A helical protein surface poses a problem of mixed chemistry. At this site on the IgG-binding domain of staphylococcal protein A (SpA), leucines and phenylalanines lie among lysines, glutamates and glutamines, so a partner must accommodate both groups that shun water and groups that are costly to remove from it. The partner here is a helical minibinder of 91 residues. All structures are computer models, and every effect on binding is predicted by scoring them rather than measured.

Target sequence: MGSSHHHHHHSSGLVPRGSHMFNKDQQSAFYEILNMPNLNEAQRNGFIQSLKDDPSQSTNVLGEAKKLNKLQKAFESLKSFQ

Starting binder: SAAKKRAKRKSLRSIKKLIMKLMPQLSLAAIEFIIEHIAAKKEEEAAAEVPEEAREEKRMKLAFYSNILKILRKRRRELRRENRRASRLEA

Predicted structure:
């Protein structure tokens, strides 16, 4: 029963989050969160874990991540006080 | 330099308004992440050595962080209460 159909995992080199059970919308949510510039690593990892824990909530999790990313961008402007 | 201080205060008010707008839309987990982050930034700012001419700016940032934390911690308490009620209904 050893299948060699796993070649597309290795040949494509695309492993956006290490889970292969997600539909396209859920995979897109992973990608967007991974590329958000204003999340710290703990926040990013927490949102990624939330997507893994309940993939059906991907739209809600992505919406929360977008809001936090926007808030963190605003907080970063405080570092430019001169 | 008074114009720069006014602009900084206006910027802080704008950030607070954004937080107040978005905060009701955030889950408990997201609120806890923000509290941890802001508390760490407050501790870092409090410990930072600054020149005398920057001491008022440091005080303004610390006051802002304290105000925001108070608001977020109040929201965290509200969400924790809602979660307890939801857990009782889930039985």
């Amino acid at each position: 029963m050893g299948s060699s159909h796993h070649h597309h995992h290795h040949s494509s080199g695309l492993v956006p989050r290490g889970s292969h059970m997600f539909n396209k919308d859920q995979q897109s949510a992973f990608y967007e969160i991974l590329n958000m510039p204003n999340l710290n690593e703990a926040q990013r990892n927490g949102f990624i874990q939330s997507l893994k824990d309940d993939p059906s909530q991907s739209t809600n999790v992505l919406g929360e991540a977008k809001k936090l990313n926007k808030l963190q961008k605003a907080f970063e402007s405080l570092k430019s006080f001169q | 330099s008074a114009a720069k201080k006014r602009a900084k205060r206006k910027s802080l008010r704008s950030i607070k308004k954004l937080i107040m707008k978005l905060m009701p839309q955030l889950s408990l987990a997201a609120i806890e992440f923000i509290i941890e982050h802001i508390a760490a930034k407050k501790e870092e700012e409090a410990a930072a050595e600054v020149p005398e001419e920057a001491r008022e700016e440091k005080r303004m940032k610390l006051a802002f962080y304290s105000n925001i934390l108070k608001i977020l911690r109040k929201r965290r308490r509200e969400l924790r209460r809602e979660n307890r009620r939801a857990s009782r209904l889930e039985a």

Each trial alters the parent sequence, meaning the best design so far, and is compared with it.

## Trial 1: I15L

The I15L variant is expected to be a weaker binder and is set aside. The substitution keeps the size and nonpolar character of this helix 1 residue but moves its branch point. Shape may therefore matter, although neither sequence is placed on the target reliably enough to show how.

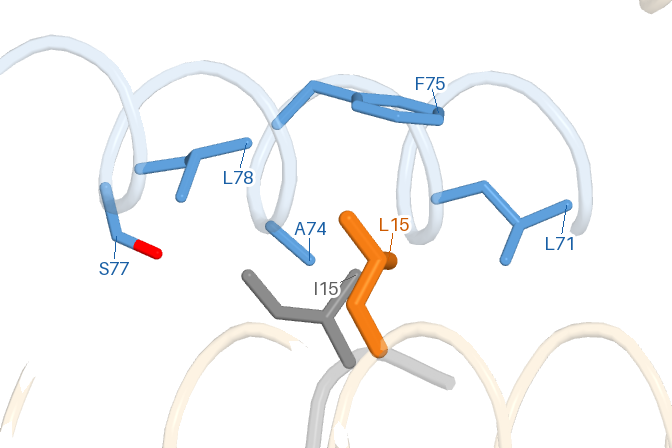
I15L is shown with the old side chain gray, the new one orange, and target residues L71, A74, F75, S77 and L78 blue. Throughout, dashed lines are the polar contacts of just the one model drawn; the text follows the consensus of the predictions, so the two can differ.

## Trial 2: I19R+Y65I

Together, I19R+Y65I are predicted to destabilize the complex. Helix 1 gains a charge in place of a hydrocarbon, and helix 3 loses an aromatic ring. Either could disturb nonpolar packing, but the binding geometry is uncertain and their effects cannot be separated.

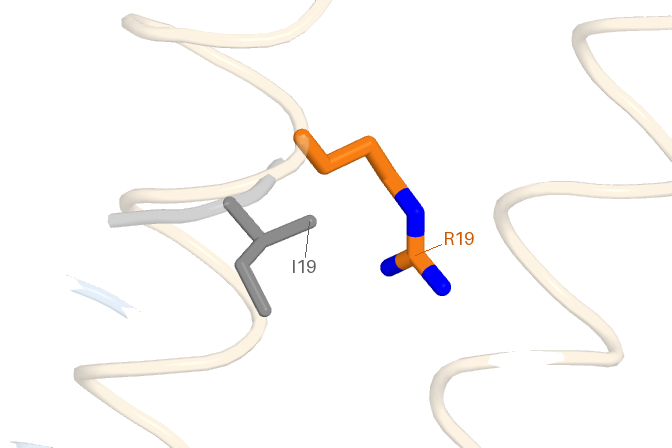
I19R is shown with the old binder overlaid on the new pose and no target residue near enough to draw.

## Trial 3: Q25Y+K41W

With Q25Y+K41W, predicted affinity decreases, and the parent sequence stands. Flexible polar side chains in helices 1 and 2 give way to bulky aromatic ones. There is no dependable model of the contacts to explain the loss.

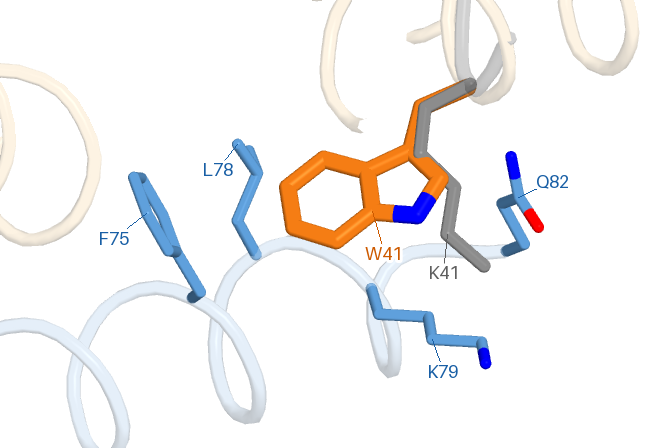
K41W appears beside target F75, L78, K79 and Q82, with the old binder overlaid on the new pose.

## Trial 4: V50A

The predicted effect of V50A is neutral, and valine is retained. This binder loop seems to tolerate a smaller side chain, though its position relative to the target is unresolved.

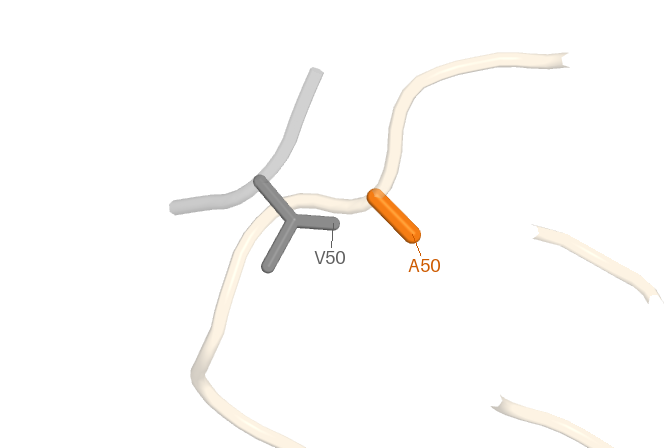
V50A is shown with no target residue within drawing range.

## Trial 5: L12M

L12M leaves predicted affinity essentially unchanged and is not kept. A flexible nonpolar chain replaces a branched one in helix 1, and the binder still has no well-defined placement.

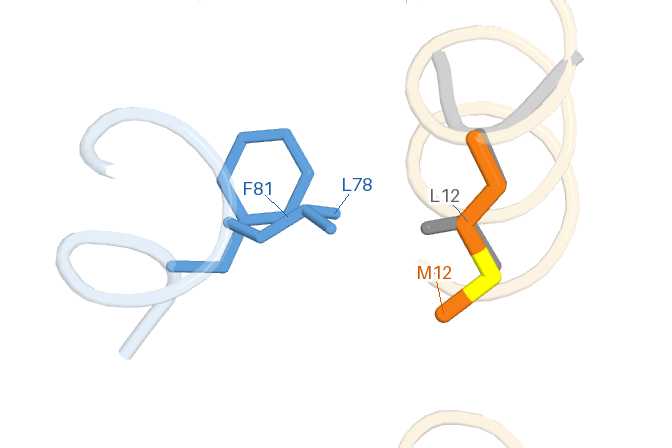
L12M is shown with target L78 and F81.

## Trial 6: I15A

I15A is inferior by the score. No contacts can be trusted here, but both trimming and reshaping this helix 1 side chain are unfavorable, which suggests that isoleucine's bulk and branching each contribute. I15 stays.

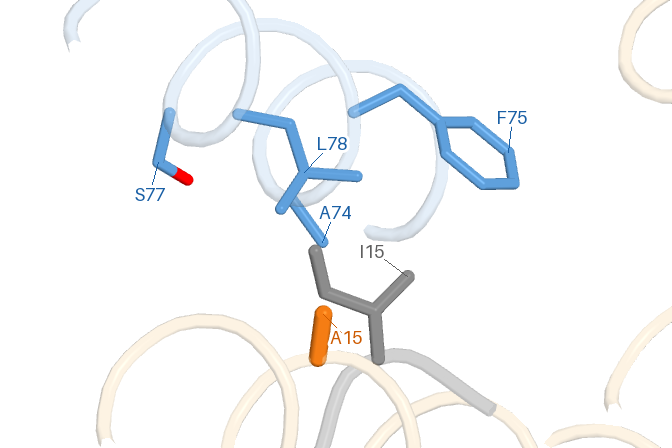
I15A is shown with target A74, F75, S77 and L78.

## Trial 7: K8L

With K8L, predicted affinity increases greatly, and the variant becomes the parent sequence. The model now settles on a credible binding geometry, in which L8 of helix 1 lies against target F81. Leucine can cover an aromatic ring without the cost of burying a charge, a plausible reason for its advantage over lysine.

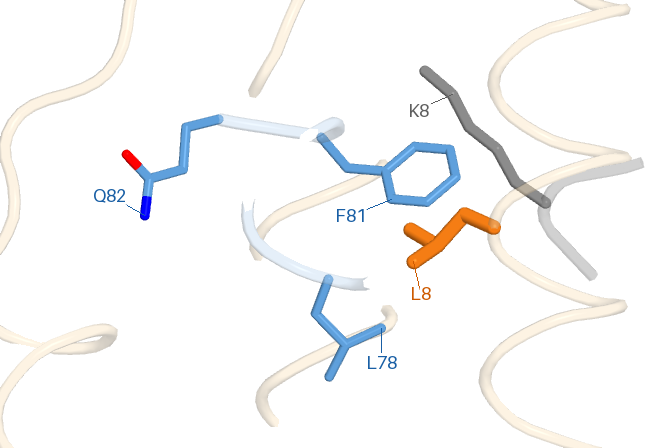
K8L is shown with target L78, F81 and Q82.

## Trial 8: S11M

S11M is predicted to stabilize the complex and is carried forward. One turn along helix 1 from L8, serine only grazes target S77, L78 and F81, whereas methionine rests against L78 and F81, probably extending the nonpolar patch.

Contacts also shift elsewhere. Binder I19 and H37 reach target F75, for example, while binder I34 loses target L71, so the benefit need not be wholly local.

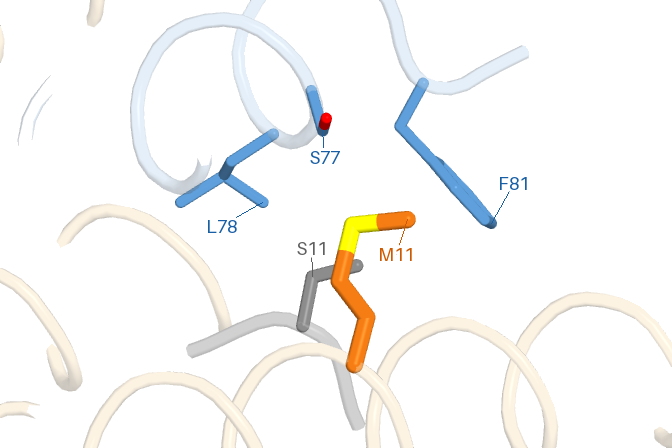
S11M is shown with target S77, L78 and F81.

## Trial 9: I34L

The I34L variant is expected to be a stronger binder and takes over as the parent sequence. In helix 2, isoleucine contacts target L68, while leucine spans both L68 and L71. Moving the branch outward apparently improves the fit with no added bulk. Binder F33 also gains target F47, and binder F64 gains target F75 as binder H37 loses it.

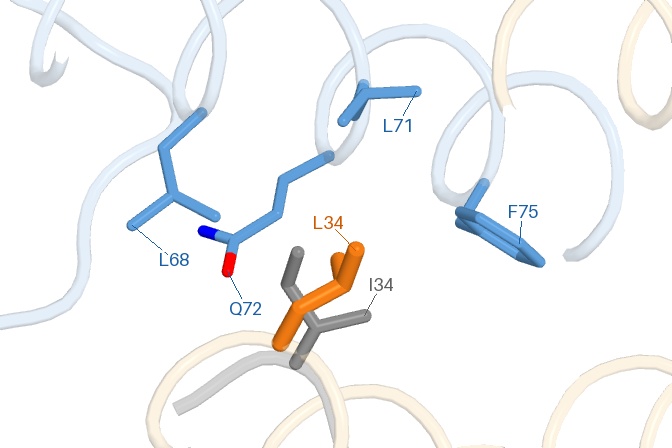
I34L is shown with target L68, L71, Q72 and F75.

## Trial 10: M11S

The reversion M11S is about level with the parent sequence by the score, so methionine remains. Serine makes only glancing contact with target L78 and F81, and the salt bridge from binder E44 to target K79 disappears, while binder K61 gains a hydrogen bond to the backbone of target F81. These changes do not readily explain the tie. Methionine's earlier advantage may depend on context, since L34 is now present.

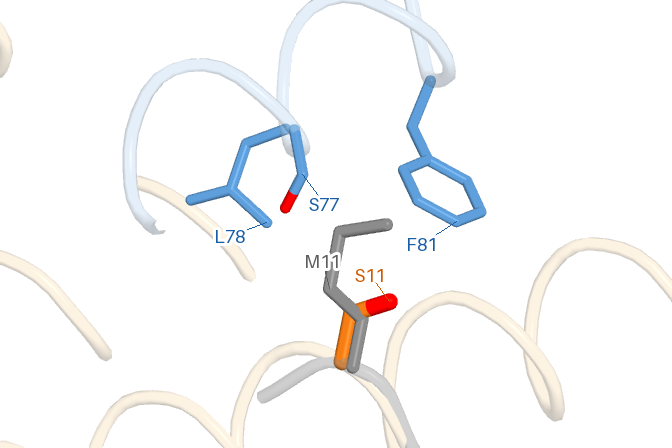
M11S is shown with target S77, L78 and F81.

## Trial 11: L18M

L18M has no appreciable predicted effect and is not adopted. Leucine in helix 1 already lies against target K70 and L71. Methionine keeps both and adds A74, but the cost of ordering a more flexible chain may offset the extra contact.

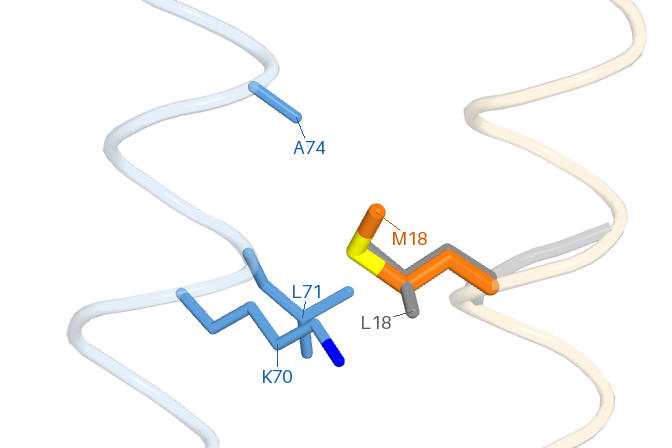
L18M is shown with target K70, L71 and A74.

## Trial 12: H37Q

Predicted affinity holds steady with H37Q, and histidine stays. Its ring in helix 2 sits against target Q72, whereas glutamine merely brushes N40, Q43 and Q72. Contacts elsewhere are both gained and lost, and the ring appears dispensable at this polar patch.

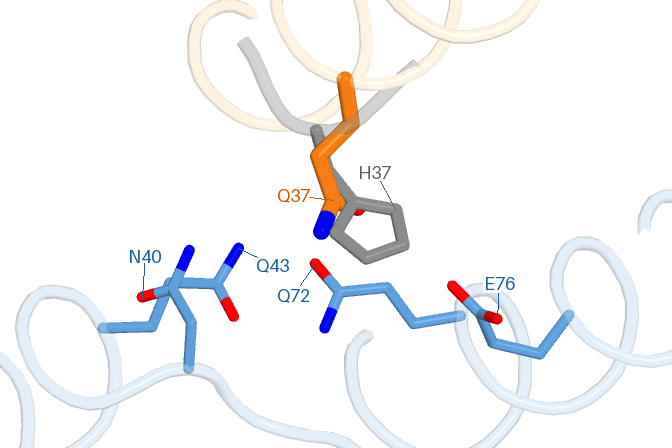
H37Q is shown with target N40, Q43, Q72 and E76.

## Trial 13: L12R+A29M

The predicted effect of L12R+A29M is positive, and both substitutions enter the parent sequence. In helix 2, A29 has no persistent partner, but methionine reaches target G46 and F47. Glycine, lacking a side chain, leaves room for a long neighbor to approach the helix.

In helix 1, arginine gives up leucine's contact with target L78 and finds no lasting replacement. Elsewhere, binder I68 gains target F75. The new methionine packing is an attractive explanation, but neither substitution is tested alone.

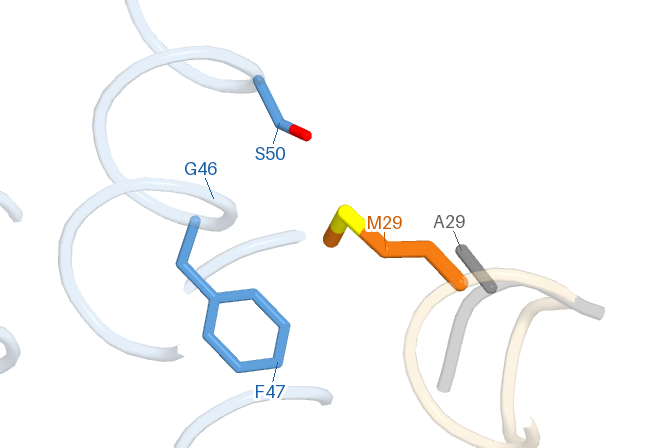
A29M is shown with target G46, F47 and S50.

## Trial 14: H37T+E44A

The H37T+E44A variant is expected to bind about as well as the parent sequence, which is retained. Threonine keeps the contact with target Q72 and forms hydrogen bonds to Q43 and Q72. Farther along helix 2, alanine removes the salt bridge to target K79. The effects may cancel, or each may be small because water competes for these polar groups.

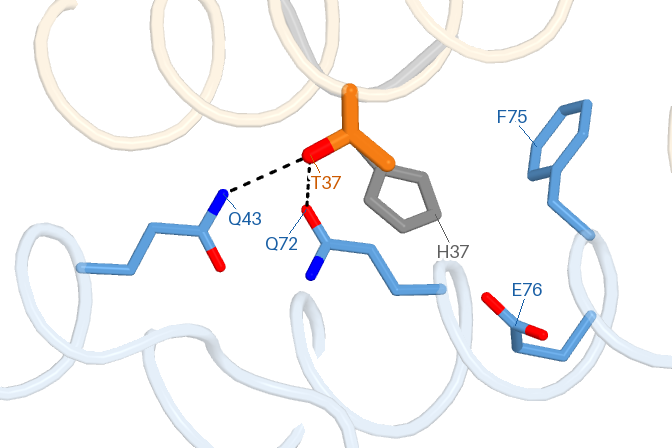
H37T is shown with target Q43, Q72, F75 and E76.

## Trial 15: L18Y+L22Y

L18Y+L22Y is predicted neither to stabilize nor to destabilize the complex, and both helix 1 leucines remain. Y18 keeps target K70 but loses L71. Y22 preserves the contacts with target K67 and L71, adding packing and a hydrogen bond to K70. This lysine-lined edge seems to accept larger rings without rewarding them overall.

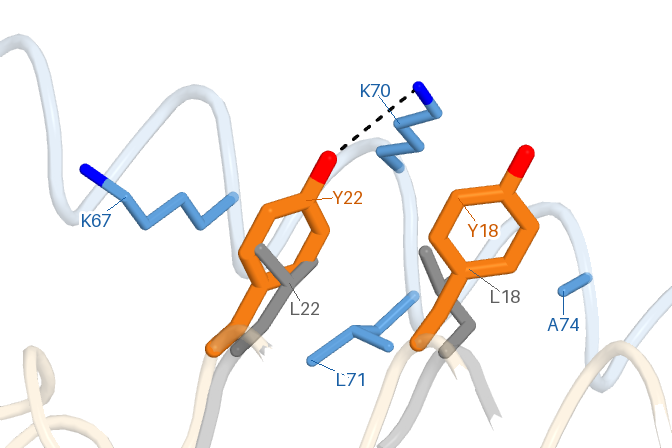
L18Y+L22Y is shown with target K67, K70, L71 and A74.

## Trial 16: E57I

E57I is comparable to the parent sequence by the score and is not kept. Glutamate in helix 3 has no stable target contact, whereas isoleucine meets F81. Binder L8 and M11 already touch that ring, so further coverage may add little.

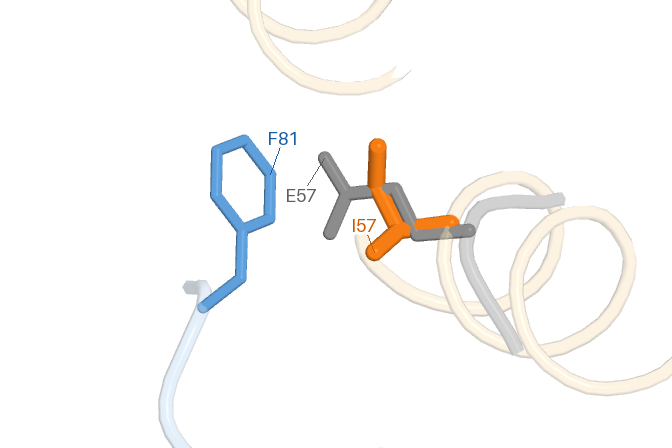
E57I is shown with target F81.

## Trial 17: L26M

With L26M, predicted affinity is much the same, and leucine stays. From the loop between helices 1 and 2, methionine keeps the contact with target K67 and adds L71. Binder Q25 loses its hydrogen bond to target K67, possibly offsetting the gain.

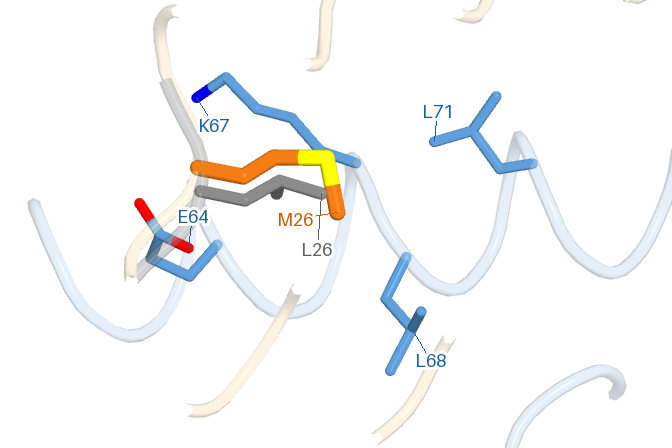
L26M is shown with target E64, K67, L68 and L71.

## The resulting design and the target's preferences

The best design of the series carries K8L+S11M+L12R+A29M+I34L. It is far superior to the start by the score, and its interface is modelled with confidence.

Final binder: SAAKKRALRKMRRSIKKLIMKLMPQLSLMAIEFLIEHIAAKKEEEAAAEVPEEAREEKRMKLAFYSNILKILRKRRRELRRENRRASRLEA

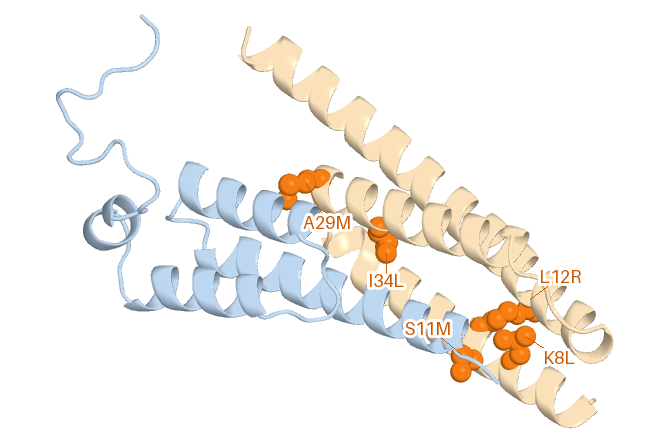
The whole final complex is shown with the target pale blue, the binder pale orange and the side chains that differ from the start as orange spheres.

The predictions favor nonpolar side chains fitted to the target's leucines and phenylalanines. The clearest case is binder L8 against target F81, with less consistent support for M11 beside it. Binder I15 meets target A74, F75 and L78, while binder I19, I38, F64, Y65 and I68 gather around target F75. Leucine is preferred at binder position 34, across target L68 and L71. M29, over target G46 and F47, is favored in combination with R12.

Polar contacts border this surface: binder Q25 and S27 hydrogen-bond to target K67 and E64, and binder K41 and E44 pair with target E76 and K79. Binder positions 18, 22, 26, 37, 44 and 57 tolerate the substitutions tried, but added contacts there bring no net predicted gain.

The predictions argue against lysine at position 8 and, on the less certain evidence of unresolved complexes, against leucine or alanine at 15 and the pairs I19R+Y65I and Q25Y+K41W. Hydrophobicity alone is an incomplete guide: the same exchange of isoleucine for leucine lowers predicted affinity at position 15 and raises it at 34, so each side chain's shape should suit its own surroundings.